# A minibinder for a bacterial response regulator

We start with a 65-residue minibinder of three helices, which lays its first two against a response regulator from Alphaproteobacteria.

Starting design: MEDEFLENFVYVRRVLRRNIAKFPPKEKEKIIDEIRELFKDKDDDKIFELLKKEIDEYFEKKKKQ

Target: MKRSADDGERRVLVVEDSLLIAMDMESLVGDCGCRVVGPVADVASGLEVARQHELDGALLDINLGDERVWPVAELLDQQGVPFVLTTGYSSSEIPPRFGDREVLQKPVALEDLQRALGLIGVLPN

The predicted pose of the binder on its target:
Amino acid sequence: MKRSADDGERRVLVVEDSLLIAMDMESLVGDCGCRVVGPVADVASGLEVARQHELDGALLDINLGDERVWPVAELLDQQGVPFVLTTGYSSSEIPPRFGDREVLQKPVALEDLQRALGLIGVLPN
Amino acid sequence: MEDEFLENFVYVRRVLRRNIAKFPPKEKEKIIDEIRELFKDKDDDKIFELLKKEIDEYFEKKKKQ
């Protein structure tokens, strides 16, 4: 485990409105050897963090209470920041432009997160 | 996949035990409310109360440090 956040550690934004799940995601991302930026709970905060920090990747919960995460996904896409989507029990339509992104079902298992982060280039292989 | 009630209990307890130290004390009631929602339609108030007790005891211990 790295002692310093700036020692080449990958920076991963987590956008998740459940405090319980956000805590879990923070630990799982840390287990992958990445540093969590956030976690943040809404679209406005996600946009703010994406504007203020250099990010290597993100985990985006599709449903954030009454909001959908898509404005954050759009900004990250414009910035060239890869991301993985997470989803709960409900169906959500994914805009066609994001239709081939990695999607993980909550609760997320570590091995599935590691694989997804590897596929999008956040984790080295 | 969800073995309904037991999986929720095991998941919540694992997450709490690993992560509660990162949690700001002022948000204690929010996490309790989230757990309450997970079990509100279940006929097992004892599991929720067990989890709540664990949270309350953690934050009481932290105040005494």
């Amino acid at each position: 485990m790295k002692r310093s956040a700036d020692d080449g550690e990958r920076r991963v934004l987590v956008v998740e409105d459940s405090l319980l799940i956000a805590m879990d995601m923070e630990s799982l991302v840390g287990d992958c050897g990445c540093r969590v930026v956030g976690p943040v709970a809404d679209v406005a905060s996600g946009l703010e963090v994406a504007r203020q920090h250099e990010l290597d990747g993100a985990l985006l919960d599709i449903n954030l209470g009454d909001e959908r995460v898509w404005p954050v996904a759009e900004l990250l896409d414009q910035q060239g920041v890869p991301f993985v989507l997470t989803t709960g029990y409900s169906s959500s339509e994914i805009p066609p432009r994001f239709g081939d992104r990695e999607v993980l079902q909550k609760p997320v298992a570590l091995e599935d997160l590691q694989r997804a982060l590897g596929l999008i280039g956040v984790l080295p292989n | 996949m969800e073995d309904e009630f037991l999986e929720n209990f095991v998941y919540v307890r694992r997450v709490l035990r690993r992560n509660i130290a990162k949690f700001p004390p002022k948000e204690k009631e929010k996490i309790i409310d989230e757990i309450r929602e997970l079990f509100k339609d279940k006929d097992d108030d004892k599991i929720f109360e067990l989890l709540k007790k664990e949270i309350d005891e953690y934050f009481e211990k932290k105040k005494k440090q």

The structures and binding changes here are a computer model's predictions, not observations.

The target offers a hydrophobic patch, L19, L20 and M23, bordered by polar residues. From the binder's first helix, Y11 and V15 meet target D24, R18 forms a salt bridge with target D31, and N19 and K22 hydrogen-bond to target S27. Binder F23 and I31 cover part of the patch, while E34 hydrogen-bonds to target S18 and the backbone of L19 and L20.

Each candidate makes a few swaps in the parent, our best design so far. Swaps always name binder residues.

Candidate 1. The M1->S, F23->L variant, modelled with the target, is seemingly a weaker binder. Position 1 makes no lasting contact. In the loop, F23 spans target L19 and M23, while the smaller leucine reaches only M23. Binder R18 gains a salt bridge to target D24 but leaves S27, and binder Y11 loses D24. These losses may together explain the decline.

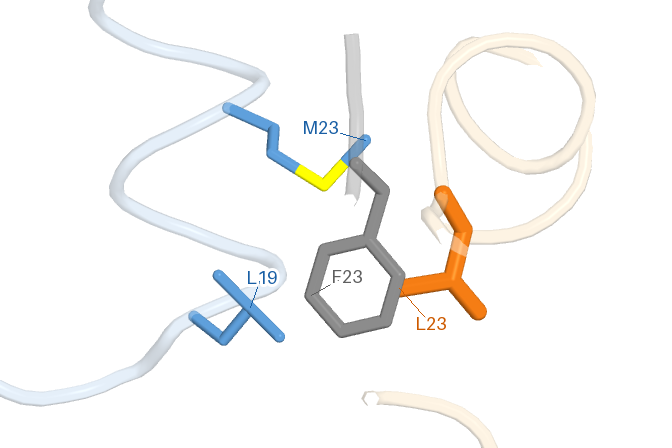
F23->L beside target L19 and M23, with the old side chain gray, the new one orange and target residues blue. The close-ups each come from a single predicted structure, whose polar contacts are dashed; the discussion ignores those that don't recur across predictions.

Candidate 2. With N19->K and E34->M, we get a far weaker predicted binder than the parent. The model cannot place it reliably. Methionine cannot replace the hydrogen bonds from E34 to target S18 and the neighbouring backbone, and lysine may be too long for the spot by target M23 and S27. Either could be responsible.

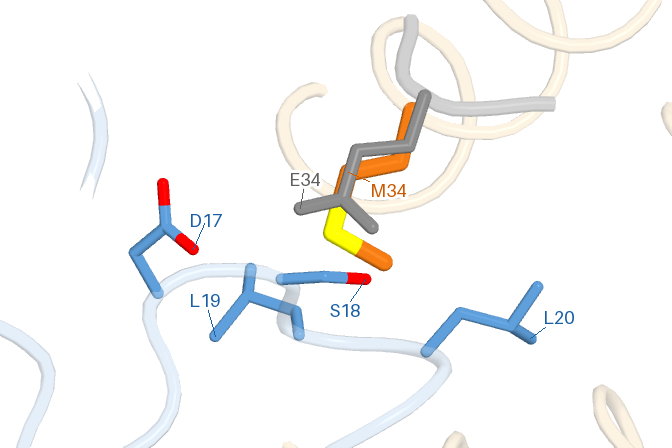
E34->M, overlaid on the parent's pose, with target D17, S18, L19 and L20.

Candidate 3. Under Y11->N, V15->R, K22->D and L38->I, predicted binding is much worse. No dependable complex emerges. The swaps remove the ring lying against target D24 and P107, put a long charged chain where valine meets target L20, and bring an acid near the target's acidic edge. We cannot separate these effects.

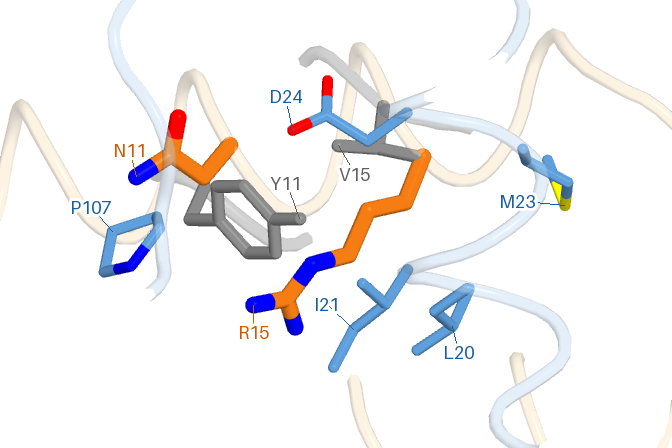
V15->R and Y11->N with target L20, I21, M23, D24 and P107.

Candidate 4. Y11->T with K30->Y is expected to leave the binder far less able to bind. Its placement is uncertain. Threonine is probably too short to bridge target D24 and P107 as tyrosine does, though a rigid ring replacing the flexible K30 against target L19 could also hurt.

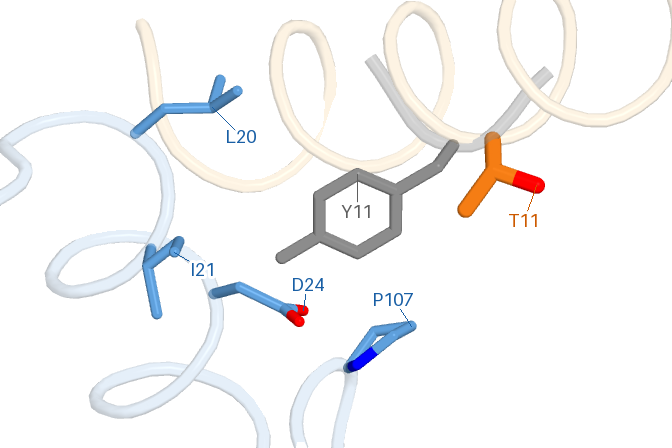
Y11->T, overlaid on the parent's pose, with target L20, I21, D24 and P107.

Candidate 5. The Y11->W, E27->Q variant comes out of the model as a stronger binder. Tryptophan keeps the hydrogen bond to target D24 and the contact with P107, and its broader ring also reaches L20 and I21. Neutral Q27 settles against target L19, which the glutamate only grazes. Both plausibly bury more hydrophobic surface, and we carry both into the new parent.

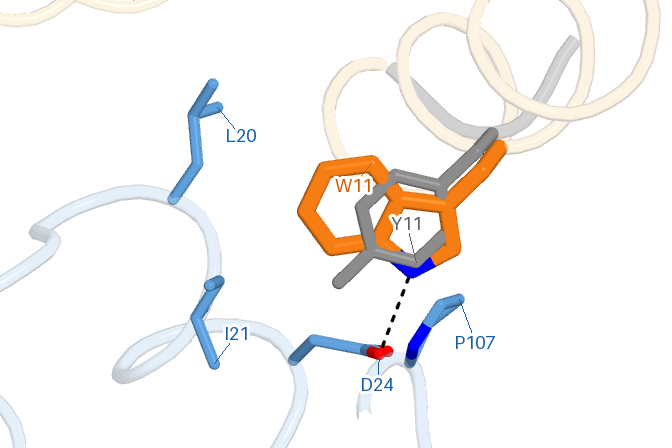
Y11->W with target L20, I21, D24 and P107.

Candidate 6. Q27->R with E34->D gives a much weaker predicted binder than the parent. We get no trustworthy pose. Aspartate keeps the charge of E34 but is one carbon shorter, so it may fall short of target S18 and the backbone beyond. Arginine also puts a charge back beside target L19.

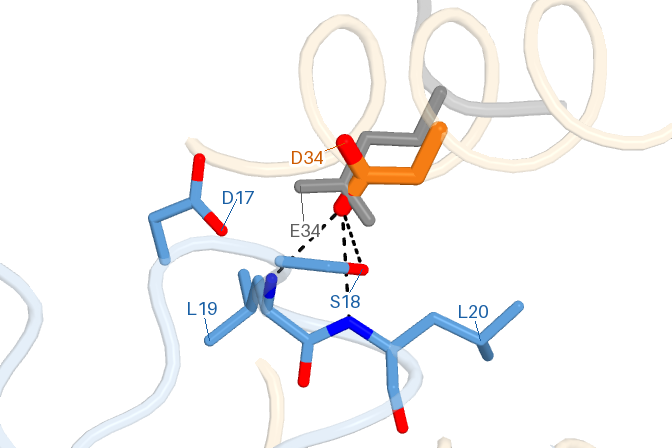
E34->D with target D17, S18, L19 and L20.

Candidate 7. Under R18->G and I31->E, computed binding falls sharply. The model finds no convincing arrangement. Glycine gives up the salt bridge to target D31 and may loosen the binder's first helix, while glutamate brings a charge to where isoleucine rests on target L19.

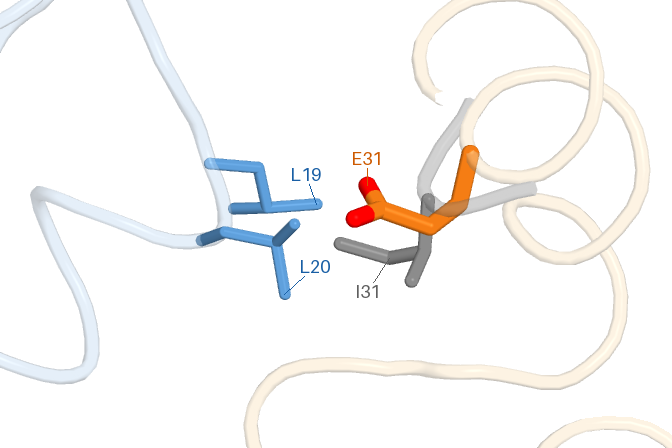
I31->E, overlaid on the parent's pose, with target L19 and L20.

Candidate 8. F23->W with Q27->G is predicted to leave the binder less able to bind. Tryptophan meets only target M23, as phenylalanine does in this parent, so the extra bulk finds no new partner. Glycine all but loses the contact Q27 makes with target L19, which may be the cost.

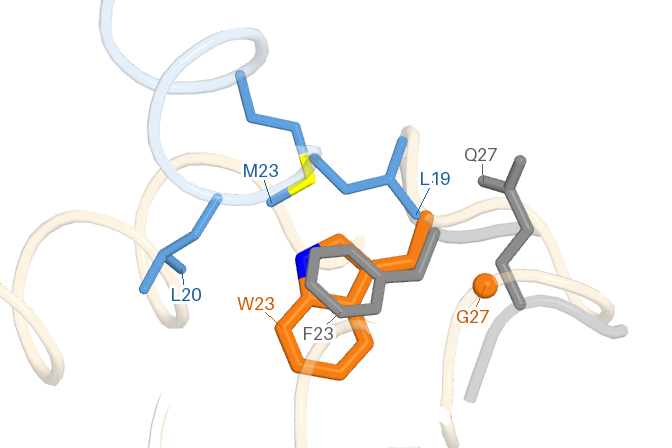
F23->W and Q27->G with target L19, L20 and M23.

Candidate 9. The E2->R, F23->L, L38->I, K42->P variant is, in the model, a stronger binder. Leucine keeps the contact with target M23, I38 just brushes target L20, and positions 2 and 42 stay off the interface. These contacts hardly explain the gain. F23->L also appears in candidate 1, so its effect may depend on its company. All four swaps enter the parent.

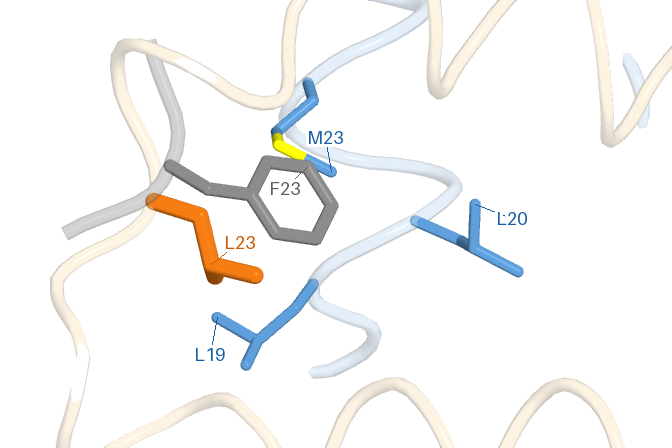
F23->L with target L19, L20 and M23.

Candidate 10. V15->E with R18->Y makes a far weaker predicted binder than the parent. No reliable docking remains. V15 sits among target L20, M23 and D24, where glutamate would be partly buried beside another acid. Tyrosine, meanwhile, cannot form the salt bridge R18 makes with target D31.

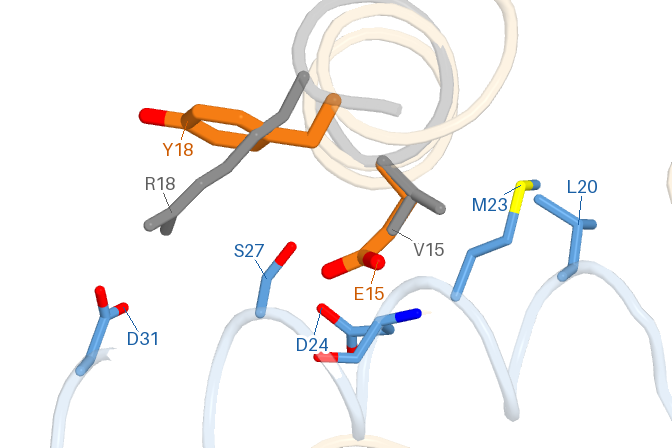
V15->E and R18->Y, overlaid on the parent's pose, with target L20, M23, D24, S27 and D31.

Candidate 11. Under R18->N and L23->F, modelled binding is worse. Phenylalanine adds target L19 to its contact with M23, but binder I31 loses target L20. The short, neutral asparagine keeps neither of arginine's partners, target S27 and D31, and the lost salt bridge is a likely contributor.

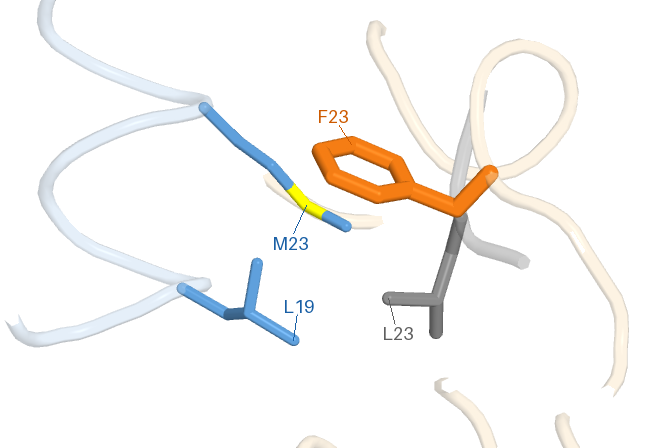
L23->F with target L19 and M23.

Candidate 12. R18->E, N19->H, E34->A and I38->L are expected to leave the binder much less able to bind. The complex is poorly defined. Glutamate would face target D31 with a like charge, and alanine removes the hydrogen bonds around target S18. With both ends of the interface disturbed, we learn little about the other two swaps.

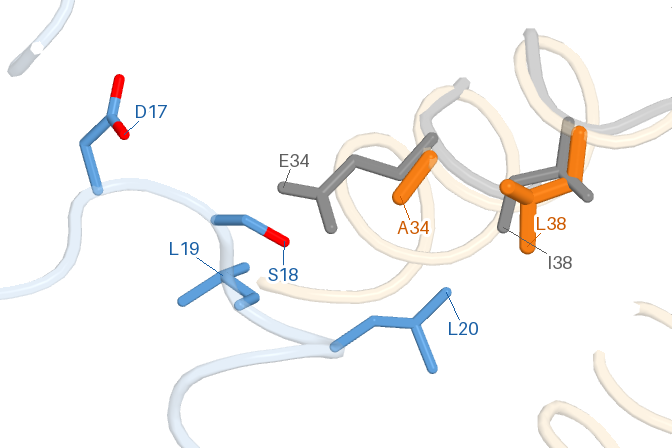
E34->A and I38->L, overlaid on the parent's pose, with target D17, S18, L19 and L20.

Candidate 13. The E4->D, L16->R, L23->N, I31->N variant, once modelled, looks a far weaker binder. It has no dependable pose. Position 4 is off the interface, but the other swaps turn hydrophobic side chains polar over target L19, L20 and M23. That probably spoils the cover for this patch, and perhaps the binder's own core.

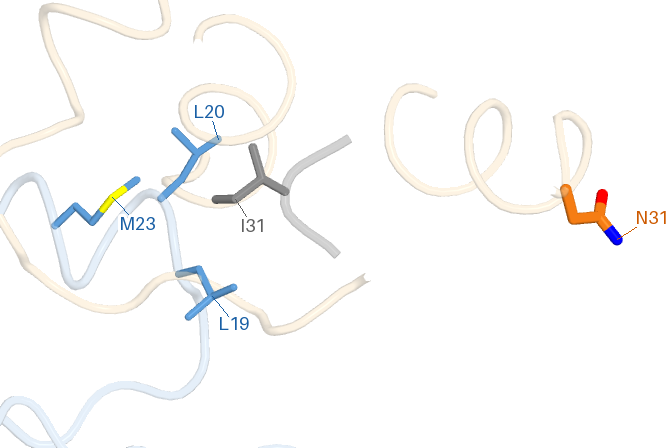
I31->N, overlaid on the parent's pose, with target L19, L20 and M23.

Candidate 14. N19->G with F48->Y gives a stronger predicted binder than the parent. Yet glycine drops the hydrogen bond to target S27 and only skims M23, while position 48, in the third helix, stays clear of the target. The contacts do not explain the gain, though that hydrogen bond is evidently dispensable. We keep both swaps.

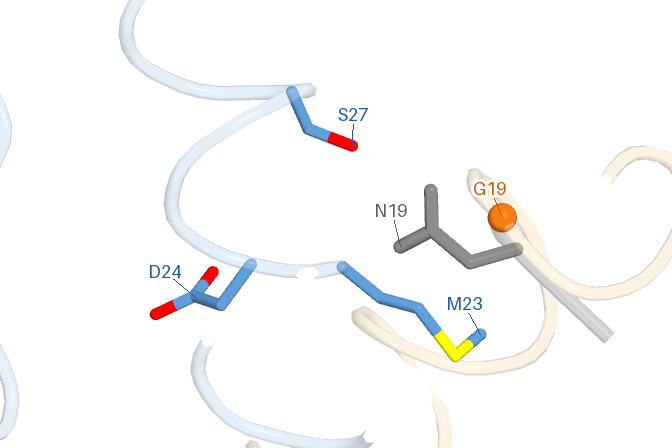
N19->G with target M23, D24 and S27.

Candidate 15. Under L16->F and R18->N, predicted binding is far worse. Phenylalanine presses against target L20 and M23, which leucine only grazes, but asparagine loses the salt bridge to target D31 and scarcely reaches S27. As in candidate 11, added hydrophobic contact seems not to repay the loss of arginine, though the ring may itself crowd the interface.

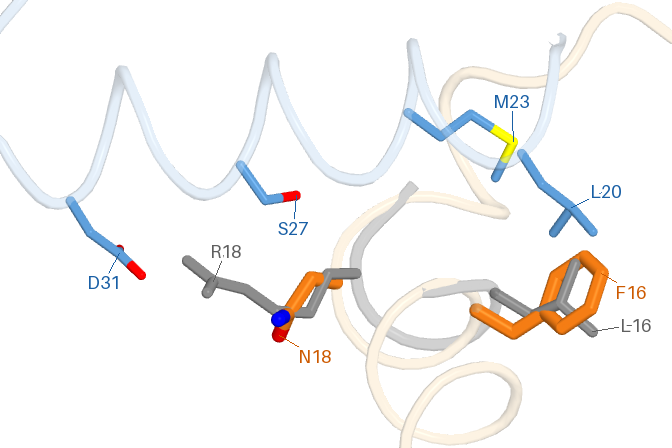
R18->N and L16->F with target L20, M23, S27 and D31.

Candidate 16. V15->Y with L16->Y is predicted to leave the binder far less able to bind. The model cannot settle on a placement. Valine already fits against target L20, M23 and D24, with L16 at the patch's margin, so two large rings may hold the helix away.

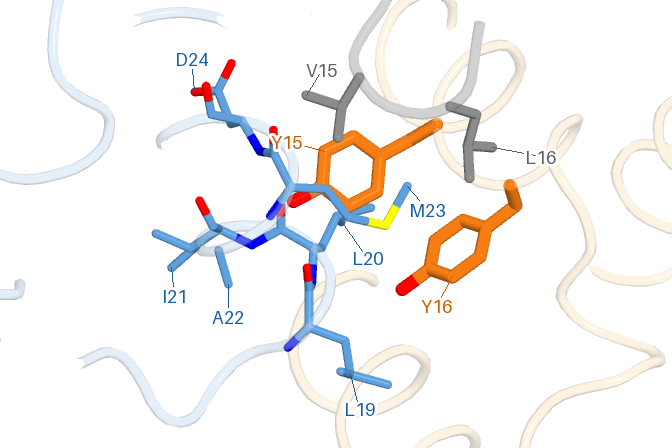
V15->Y and L16->Y, overlaid on the parent's pose, with target L19, L20, I21, A22, M23 and D24.

Candidate 17. The I31->L, D33->E variant is seemingly no different as a binder in the model. Leucine keeps target L20 but lets go of L19, and position 33 has no lasting partner. A similar hydrophobic residue appears tolerable at 31. The parent stays.

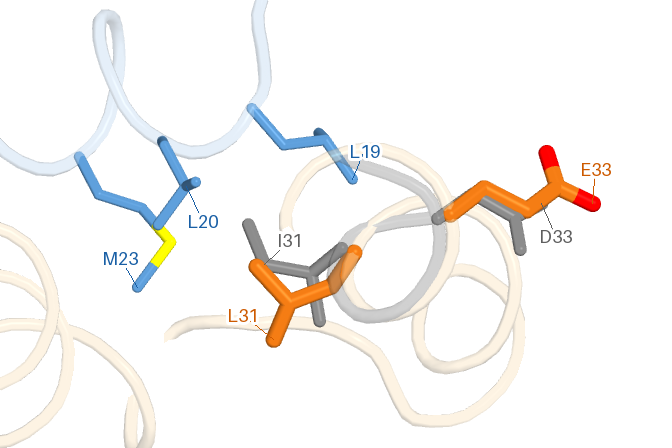
I31->L and D33->E with target L19, L20 and M23.

Candidate 18. With D45->E and I55->V, predicted binding is about the same as the parent's. Both are conservative swaps in the third helix, away from the target. Binder E34 picks up a contact with target L20 to no evident benefit, and we keep neither swap.

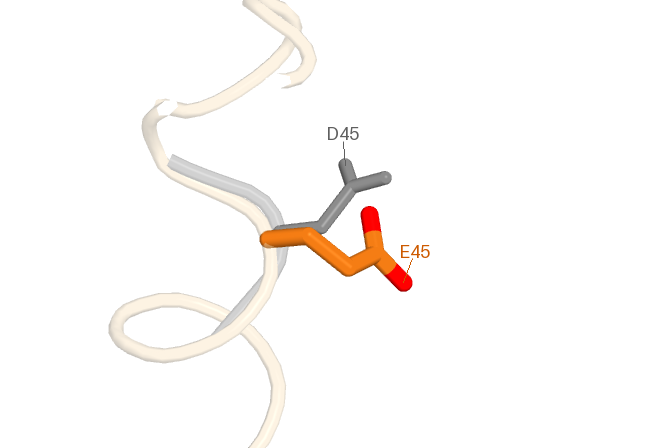
D45->E, with no target residue near enough to draw.

Candidate 19. Under R17->D and K30->Q, computed binding is essentially unaffected. Binder position 17 is off the interface. Glutamine still lies against target L19 but loses lysine's hydrogen bond to the backbone of target D17. Binder K22 also loses its salt bridge to target E26, while E34 gains contact with target L20. Those lost links look secondary, and the parent stays.

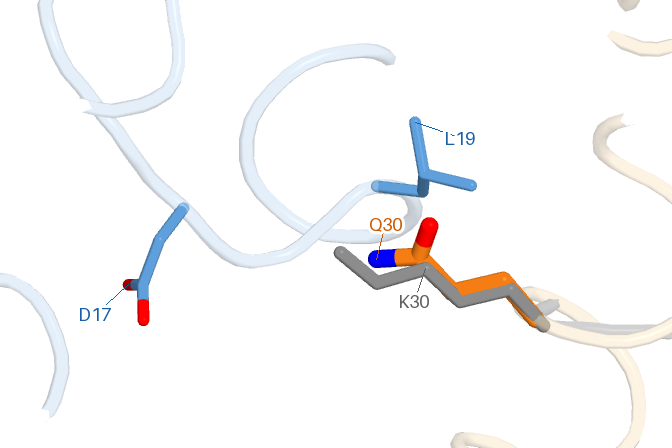
K30->Q with target D17 and L19.

Our best design is therefore candidate 14, predicted to bind far better than the start, with a confidently modelled interface. It carries E2->R, Y11->W, N19->G, F23->L, E27->Q, L38->I, K42->P and F48->Y.

Final design: MRDEFLENFVWVRRVLRRGIAKLPPKQKEKIIDEIREIFKDPDDDKIYELLKKEIDEYFEKKKKQ

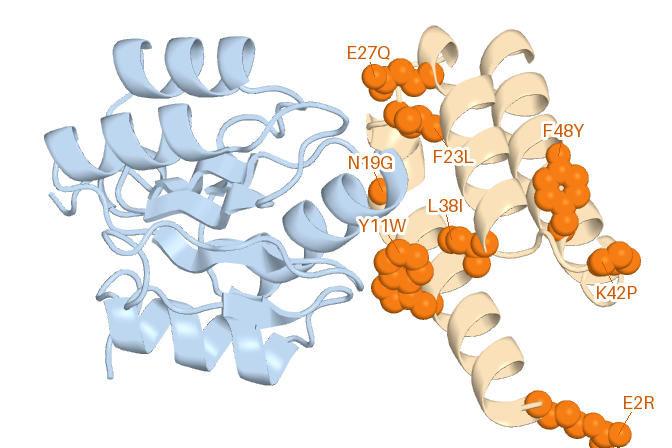
The final complex, with the target pale blue, the binder pale orange and side chains changed from the start as orange spheres.

So what does this target want? Every candidate combines swaps, so these preferences are inferences. The predictions favor close hydrophobic cover for target L19, L20 and M23: a small residue like valine at binder position 15, isoleucine or leucine at 31, and glutamine at 27, with lysine or glutamine at 30 alongside L19. At binder position 11 they favor tryptophan, which spans target L20, I21 and P107 while hydrogen-bonding to D24.

They also favor a polar anchor at each end: binder R18 paired with target D31, and binder E34, at its full length, reaching target S18 and the backbone of L19 and L20. The hydrogen bond from binder position 19 to target S27 appears optional. What they disfavor is shrinking position 11, replacing either anchor, putting bulky rings at 15 and 16, or bringing charged or small polar side chains into the middle of the hydrophobic patch.